# Swaps in a minibinder against a Micrarchaeota acetyltransferase

The target is an acetyltransferase from unclassified Candidatus Micrarchaeota.

Target sequence: MTSIGKNQRVSASVSFQCKNLSIGDNCVIHDRVTFLGDEITIGDNVWIGQDAVLDGTGGLVIDDNVTIGIRACIFTHAGTKGFMLKKAPVKIGDYAWLMSGVTVNPGVKIGRDARVLNNALVTKDVDEASVASGAPAVVTGRVPEKERLSRVLKPQQS

Starting binder sequence: GDLTDEQIKAIAKDIASVMPEEDRRVIIKALLKATKKSDDFEEIMDLMREDIPEDVFDSGGIIIEEIVLAVLYKR

Predicted complex (target, then binder):
Amino acid sequence: MTSIGKNQRVSASVSFQCKNLSIGDNCVIHDRVTFLGDEITIGDNVWIGQDAVLDGTGGLVIDDNVTIGIRACIFTHAGTKGFMLKKAPVKIGDYAWLMSGVTVNPGVKIGRDARVLNNALVTKDVDEASVASGAPAVVTGRVPEKERLSRVLKPQQS
Amino acid sequence: GDLTDEQIKAIAKDIASVMPEEDRRVIIKALLKATKKSDDFEEIMDLMREDIPEDVFDSGGIIIEEIVLAVLYKR
Repeated sequence: MTSIGKNQRVSASVSFQCKNLSIGDNCVIHDRVTFLGDEITIGDNVWIGQDAVLDGTGGLVIDDNVTIGIRACIFTHAGTKGFMLKKAPVKIGDYAWLMSGVTVNPGVKIGRDARVLNNALVTKDVDEASVASGAPAVVTGRVPEKERLSRVLKPQQS
Repeated sequence: GDLTDEQIKAIAKDIASVMPEEDRRVIIKALLKATKKSDDFEEIMDLMREDIPEDVFDSGGIIIEEIVLAVLYKR
């Protein structure tokens, strides 16, 4: 079951391969984004860049006002030797920004206002308002207070 | 900050690797100029929007914002 809210901008090239997908209002979903797995819940005002892969096999929750960068990959399952499947949910807090090329491992919680810099590999939780970078990602600083609870990307104007 | 022009250029090249080379050059030139004038994200974005053709800026989308933030957070 796929449920999509109002005022969406969803590319025709998006692949909907998720059993249960819920997307709120005012979202922008760019070319070639793939939703796969079992359960994905996405809030309002979410921006998802081209070629991102969002895996709901272990459950994925993305809160309101989140930005997911180009080619970002969020995994909620992993294969082990012998192709056994390990599942663990991921939660992305509101106003978080996973920049382009970021990979999130299963079981990670990313807090409100967190900013995960380009190409980082997130293997552990990222606390609220933290700036995280690297592979594996480590916290390198704090999001300035003036930038919190706001979307850096402005709504597109036609 | 304390980043050199070459360090800023390297950050931009890494993040904008998916963009055409000509567009990357335009963005890098604007970035070096704007980051010399300001440490403020919004001001840098305004300056870059003035120096980058609208079609390049629009096609760069989130990449340009990410480059600017990466530079500011590494200063």

All structures and outcomes here are computed rather than measured, with each effect on binding estimated from how the interface scores in a predicted complex.

## 1. K37E/G61K

The K37E/G61K mutant ranks higher than the starting design and becomes the baseline. Neither binder position, 37 in helix 2 or 61 in helix 4, holds a consistent target contact before or after, but the binder shifts. Its D14 gains a salt bridge to target R71, its S17 hydrogen-bonds to the same arginine, and its V18 meets target Q50. Meanwhile binder F41 leaves target V152, and binder I62 leaves target I70 and W97. The new polar contacts may explain the gain, though neither swap can be credited alone.

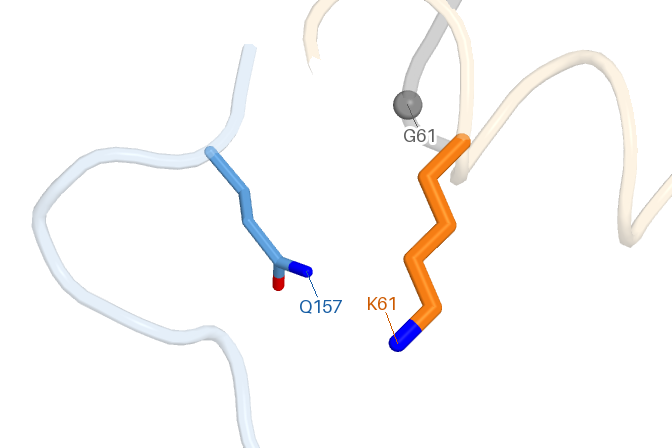
G61K near target Q157, with the old binder laid onto the new pose; the old side chain is gray, the new one orange and the target's residues blue. Each close-up shows one of several predicted models, with close polar atoms joined by dashes; the text goes by what most predictions agree on, which may be fewer bonds.

## 2. V18T/I62S

V18T/I62S scores far below the baseline and is dropped. Binder V18, in a loop, lies against target Q50 and I70, while I62 in binder helix 4 rests on target W47. With hydroxyl-bearing side chains at both positions, the binder cannot be placed reliably. Lost hydrophobic contact at either or both is a plausible cause.

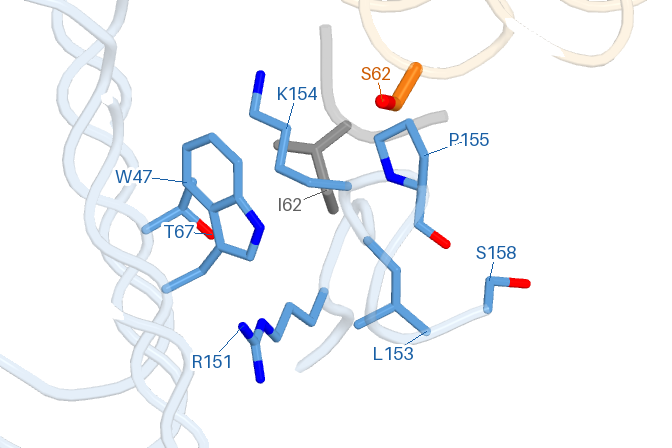
I62S with surrounding target residues, including W47, T67 and L153.

## 3. E65M/Y73T

With E65M/Y73T, the design ranks much lower, so the baseline stays. Both swaps are in helix 4. Binder E65 lies against target W97 and forms a salt bridge with target R151; binder Y73 hydrogen-bonds to target R115 and nestles among target R115, L117 and V131. Methionine has no charge and threonine lacks the ring's reach. Either loss could explain why the mutant has no dependable pose.

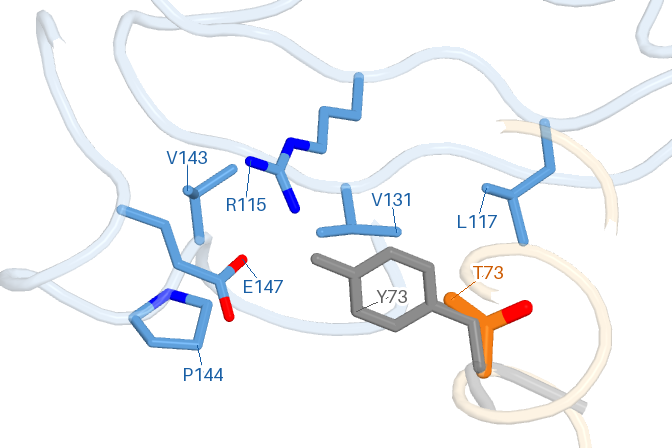
Y73T near target R115, L117 and V131, with the mutant laid onto the earlier design's pose.

## 4. D14S/S59D

D14S/S59D falls far below the baseline and is not kept. D14, in binder helix 1, pairs with target R71 and hydrogen-bonds to target N119, whereas S59 in helix 4 has no regular partner. Serine cannot form the salt bridge, a likely cost, but the mutant's pose is uncertain and the added charge at 59 may also matter.

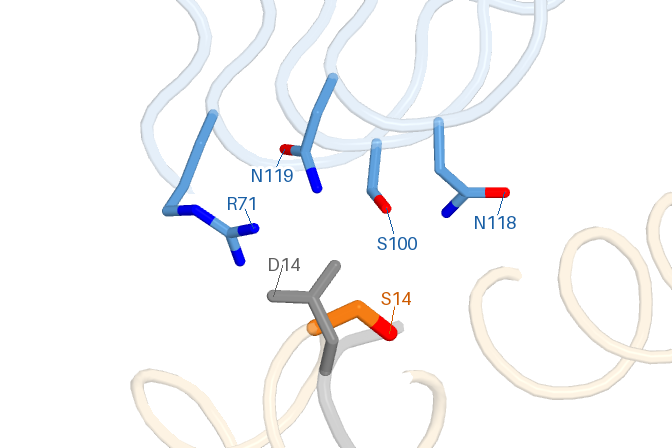
D14S beside target R71, S100, N118 and N119.

## 5. Y73V/K74L

The Y73V/K74L mutant ranks far lower and is discarded. Valine removes the ring that covers target L117 and V131, along with the hydroxyl available to target R115. Its neighbour in binder helix 4, K74, only grazes target N118 in the baseline. The tyrosine therefore looks like the greater loss, although the swaps come together and yield no trustworthy pose.

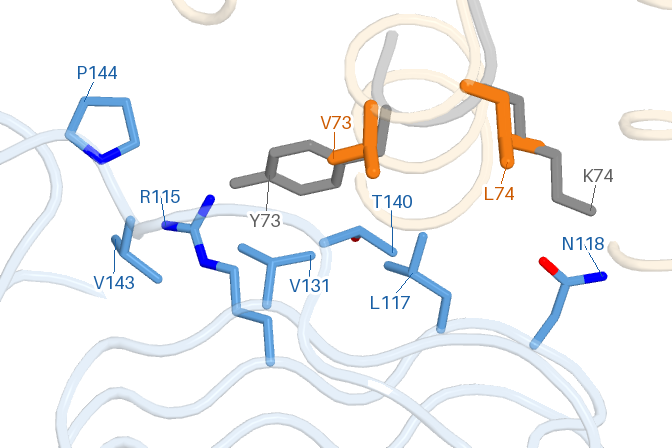
Y73V/K74L with target residues including R115, L117, N118 and V131.

## 6. A70V

A70V alone scores far above the baseline and is carried forward. Alanine at this helix 4 position scarcely reaches target N118, while valine sits against it. The two extra methyl groups probably fill spare room at the interface, and the gain comes even though binder E65 loses contact with target W97. A polar residue such as asparagine can still offer a surface for packing.

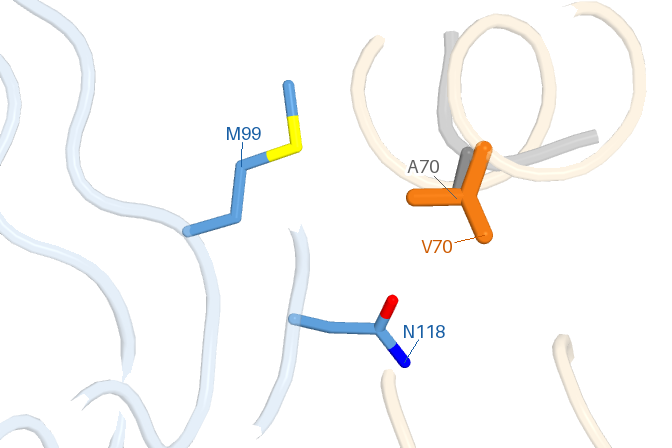
A70V next to target M99 and N118.

## 7. S59L

S59L ranks much lower than the new baseline and is left out. Neither serine nor leucine at this helix 4 site engages the target consistently. Elsewhere, binder E65 regains target W97, but binder D14 and S17 lose their hydrogen bonds to target N119 and R71, respectively, and binder I15 loosens from target N118. The cost appears indirect, arising around helix 1 and the following loop; how leucine causes it is unclear.

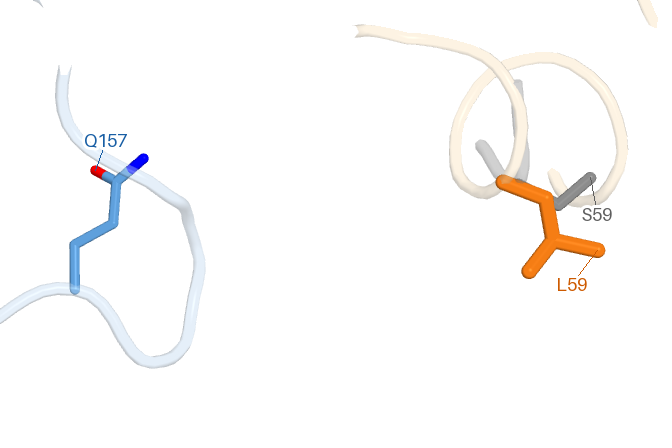
S59L shown with target Q157.

## 8. L69I

L69I scores about level with the baseline, which stays in place. Both side chains reach from helix 4 to target W97 and M99, and binder E65 recovers its contact with W97. This hydrophobic patch seems to accept either branching pattern in a side chain of this size.

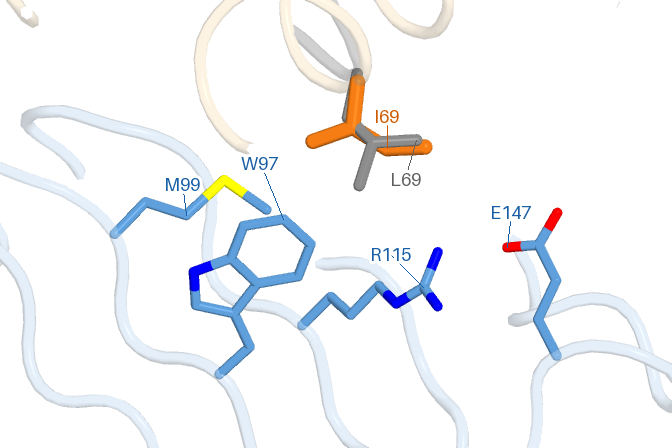
L69I among target W97, M99, R115 and E147.

## 9. D58E/E66N

The D58E/E66N pair ranks far lower and is set aside. In binder helix 4, D58 has no persistent contact, but E66 fits against target W97, M99 and S100 and hydrogen-bonds to both the side chain and backbone of S100. Asparagine is shorter and neutral, so it may fail to maintain that network. No reliable pose emerges, and a contribution from D58E cannot be excluded.

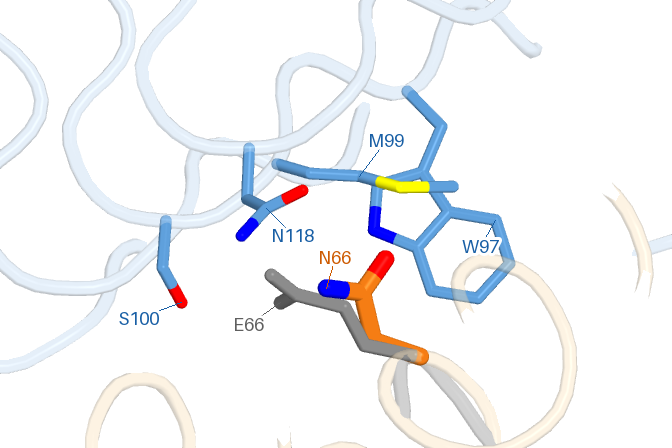
E66N near target W97, M99, S100 and N118, with the mutant overlaid on the earlier design's pose.

## 10. E66M

E66M lands far below the baseline, so glutamate stays. Methionine is long enough in principle to reach target W97 and M99, but it cannot reproduce the carboxylate's hydrogen bonds to target S100. This swap alone leaves the binder's placement uncertain, suggesting that the site needs a good hydrogen-bond acceptor as well as length.

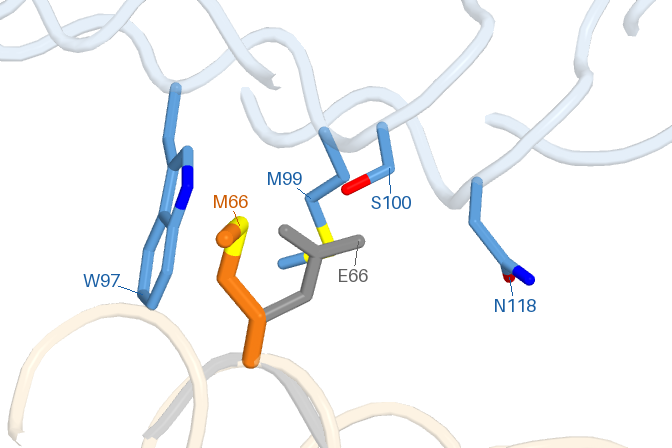
E66M laid onto the earlier design's pose, beside target W97, M99, S100 and N118.

## 11. Y73R

The single swap Y73R ranks much lower and is not adopted. Arginine is long and can hydrogen-bond, but it would bring a positive charge toward target R115 and replace the ring on target L117 and V131 with a flexible chain. As with the threonine and valine mutants, no convincing pose results. Here the cost belongs to binder position 73 alone.

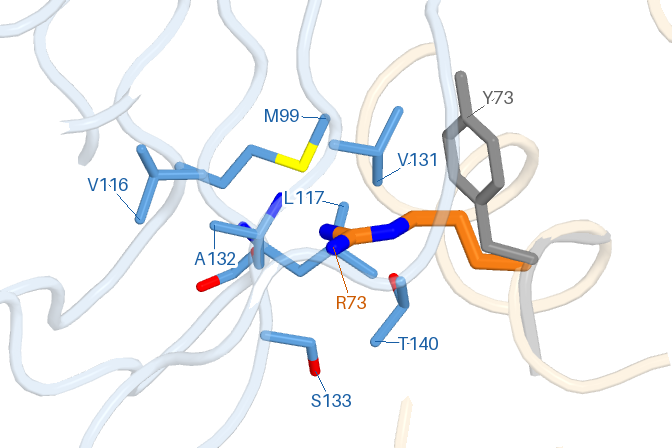
Y73R overlaid on the earlier design's pose, with target residues including M99, L117 and V131.

## 12. L47M/L69I

L47M/L69I scores above the baseline, and both swaps are kept. Binder I69 contacts target W97 and M99 as leucine does, and binder E65 returns to W97. Position 47, in binder helix 3, has no stable target contact with either side chain. Since L69I alone makes little difference on the same background, the gain points to L47M, by itself or in concert with I69. The contacts do not explain it.

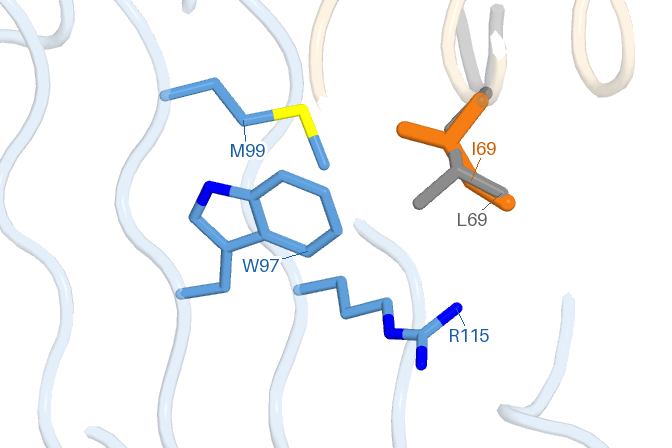
L69I facing target W97, M99 and R115.

## 13. D2E/F41P

D2E/F41P ranks far lower than the updated baseline and is dropped. Binder position 2, in a loop, makes no lasting contact either way. In helix 3, F41 has none either, while P41 just brushes target E147, and binder D40 gains a salt bridge to target K146. These contacts do not account for the drop. Replacing a large aromatic residue with proline may disturb the binder's own fold, but that swap is not tested alone.

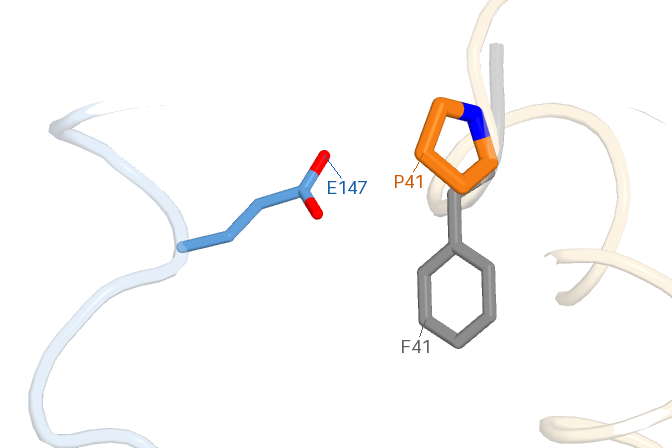
F41P beside target E147.

## 14. I15Y/E65Y

With I15Y/E65Y, the design scores far below the baseline, and neither swap is retained. I15, in binder helix 1, lightly touches target I70, S100 and N118, and tyrosine may be too bulky there. At binder position 65, tyrosine gives up the charge that pairs with target R151. The predicted pose is too uncertain to distinguish these explanations.

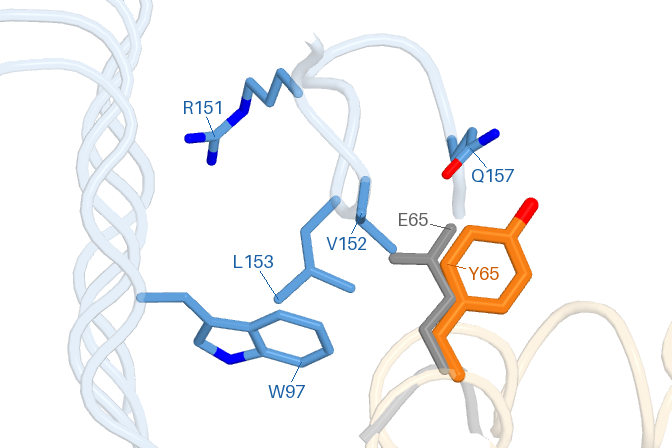
E65Y with target residues including W97, R151 and L153.

## 15. I44V

I44V ranks lower, so isoleucine remains. This helix 3 position has no consistent target contact before or after losing a methyl group. Binder D40 picks up a salt bridge with target K146, while binder K61 comes close to the like charge of target K154. That repulsion, or looser packing within the binder, could underlie the decline.

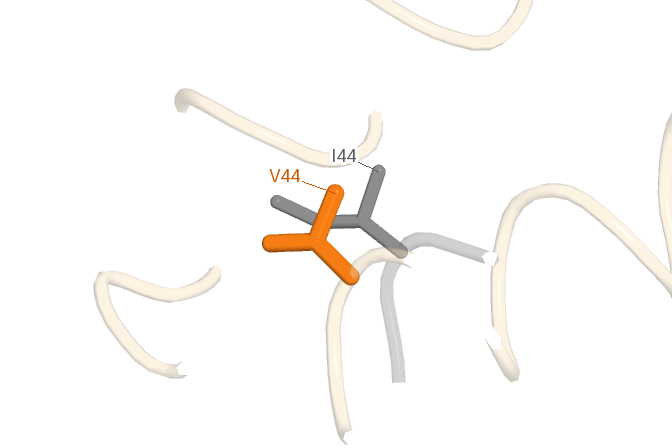
I44V, with no target residue near enough to be drawn.

## 16. I15V/E65F

I15V/E65F comes in far below the baseline and is discarded. Binder V15 keeps isoleucine's glancing contacts with target I70, S100 and N118. Binder F65 lies on target L153, in place of glutamate's contact with target W97 and salt bridge to target R151, and binder I63 loses target I70. The larger change in contacts is at 65, making the lost charge a reasonable suspect, though I15V may contribute.

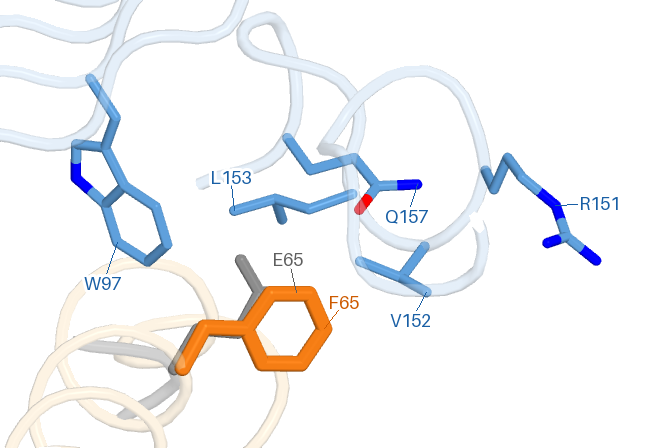
E65F among target W97, R151, V152, L153 and Q157.

## The best design

The best design is mutant 12, which carries K37E/L47M/G61K/L69I/A70V. It ranks far higher than the start, and its interface is predicted with confidence.

Final binder sequence: GDLTDEQIKAIAKDIASVMPEEDRRVIIKALLKATKESDDFEEIMDMMREDIPEDVFDSGKIIIEEIVIVVLYKR

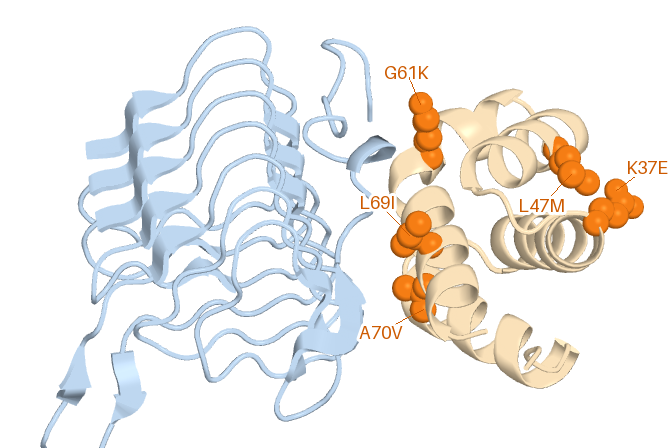
The whole final complex, with the target pale blue, the binder pale orange and side chains that differ from the start as orange spheres.

## What this target wants from a binder

The predictions favor an interface carried mainly by binder helix 4. Single swaps give the clearest support to glutamate at 66, hydrogen-bonded to target S100; tyrosine at 73, against target R115, L117 and V131; and valine over alanine at 70, against target N118. Leucine or isoleucine at binder position 69 suits target W97 and M99, while binder I62 and I63 add hydrophobic contact with target W47 and I70, respectively.

The predictions also favor acidic side chains facing the target's R71 and R151, supplied by binder D14 and E65. Every mutant replacing either ranks far lower, although each includes a second swap. Nearby, binder S17 hydrogen-bonds to target R71 and binder V18 covers target Q50 and I70.

On this computed evidence, avoid trading the interface carboxylates for neutral side chains or replacing the ring at 73 with a small or positive residue. Avoid assuming, too, that positions without target contacts are free to vary: the predictions prefer serine to leucine at binder position 59, isoleucine to valine at 44 and, alongside I69, methionine to leucine at 47.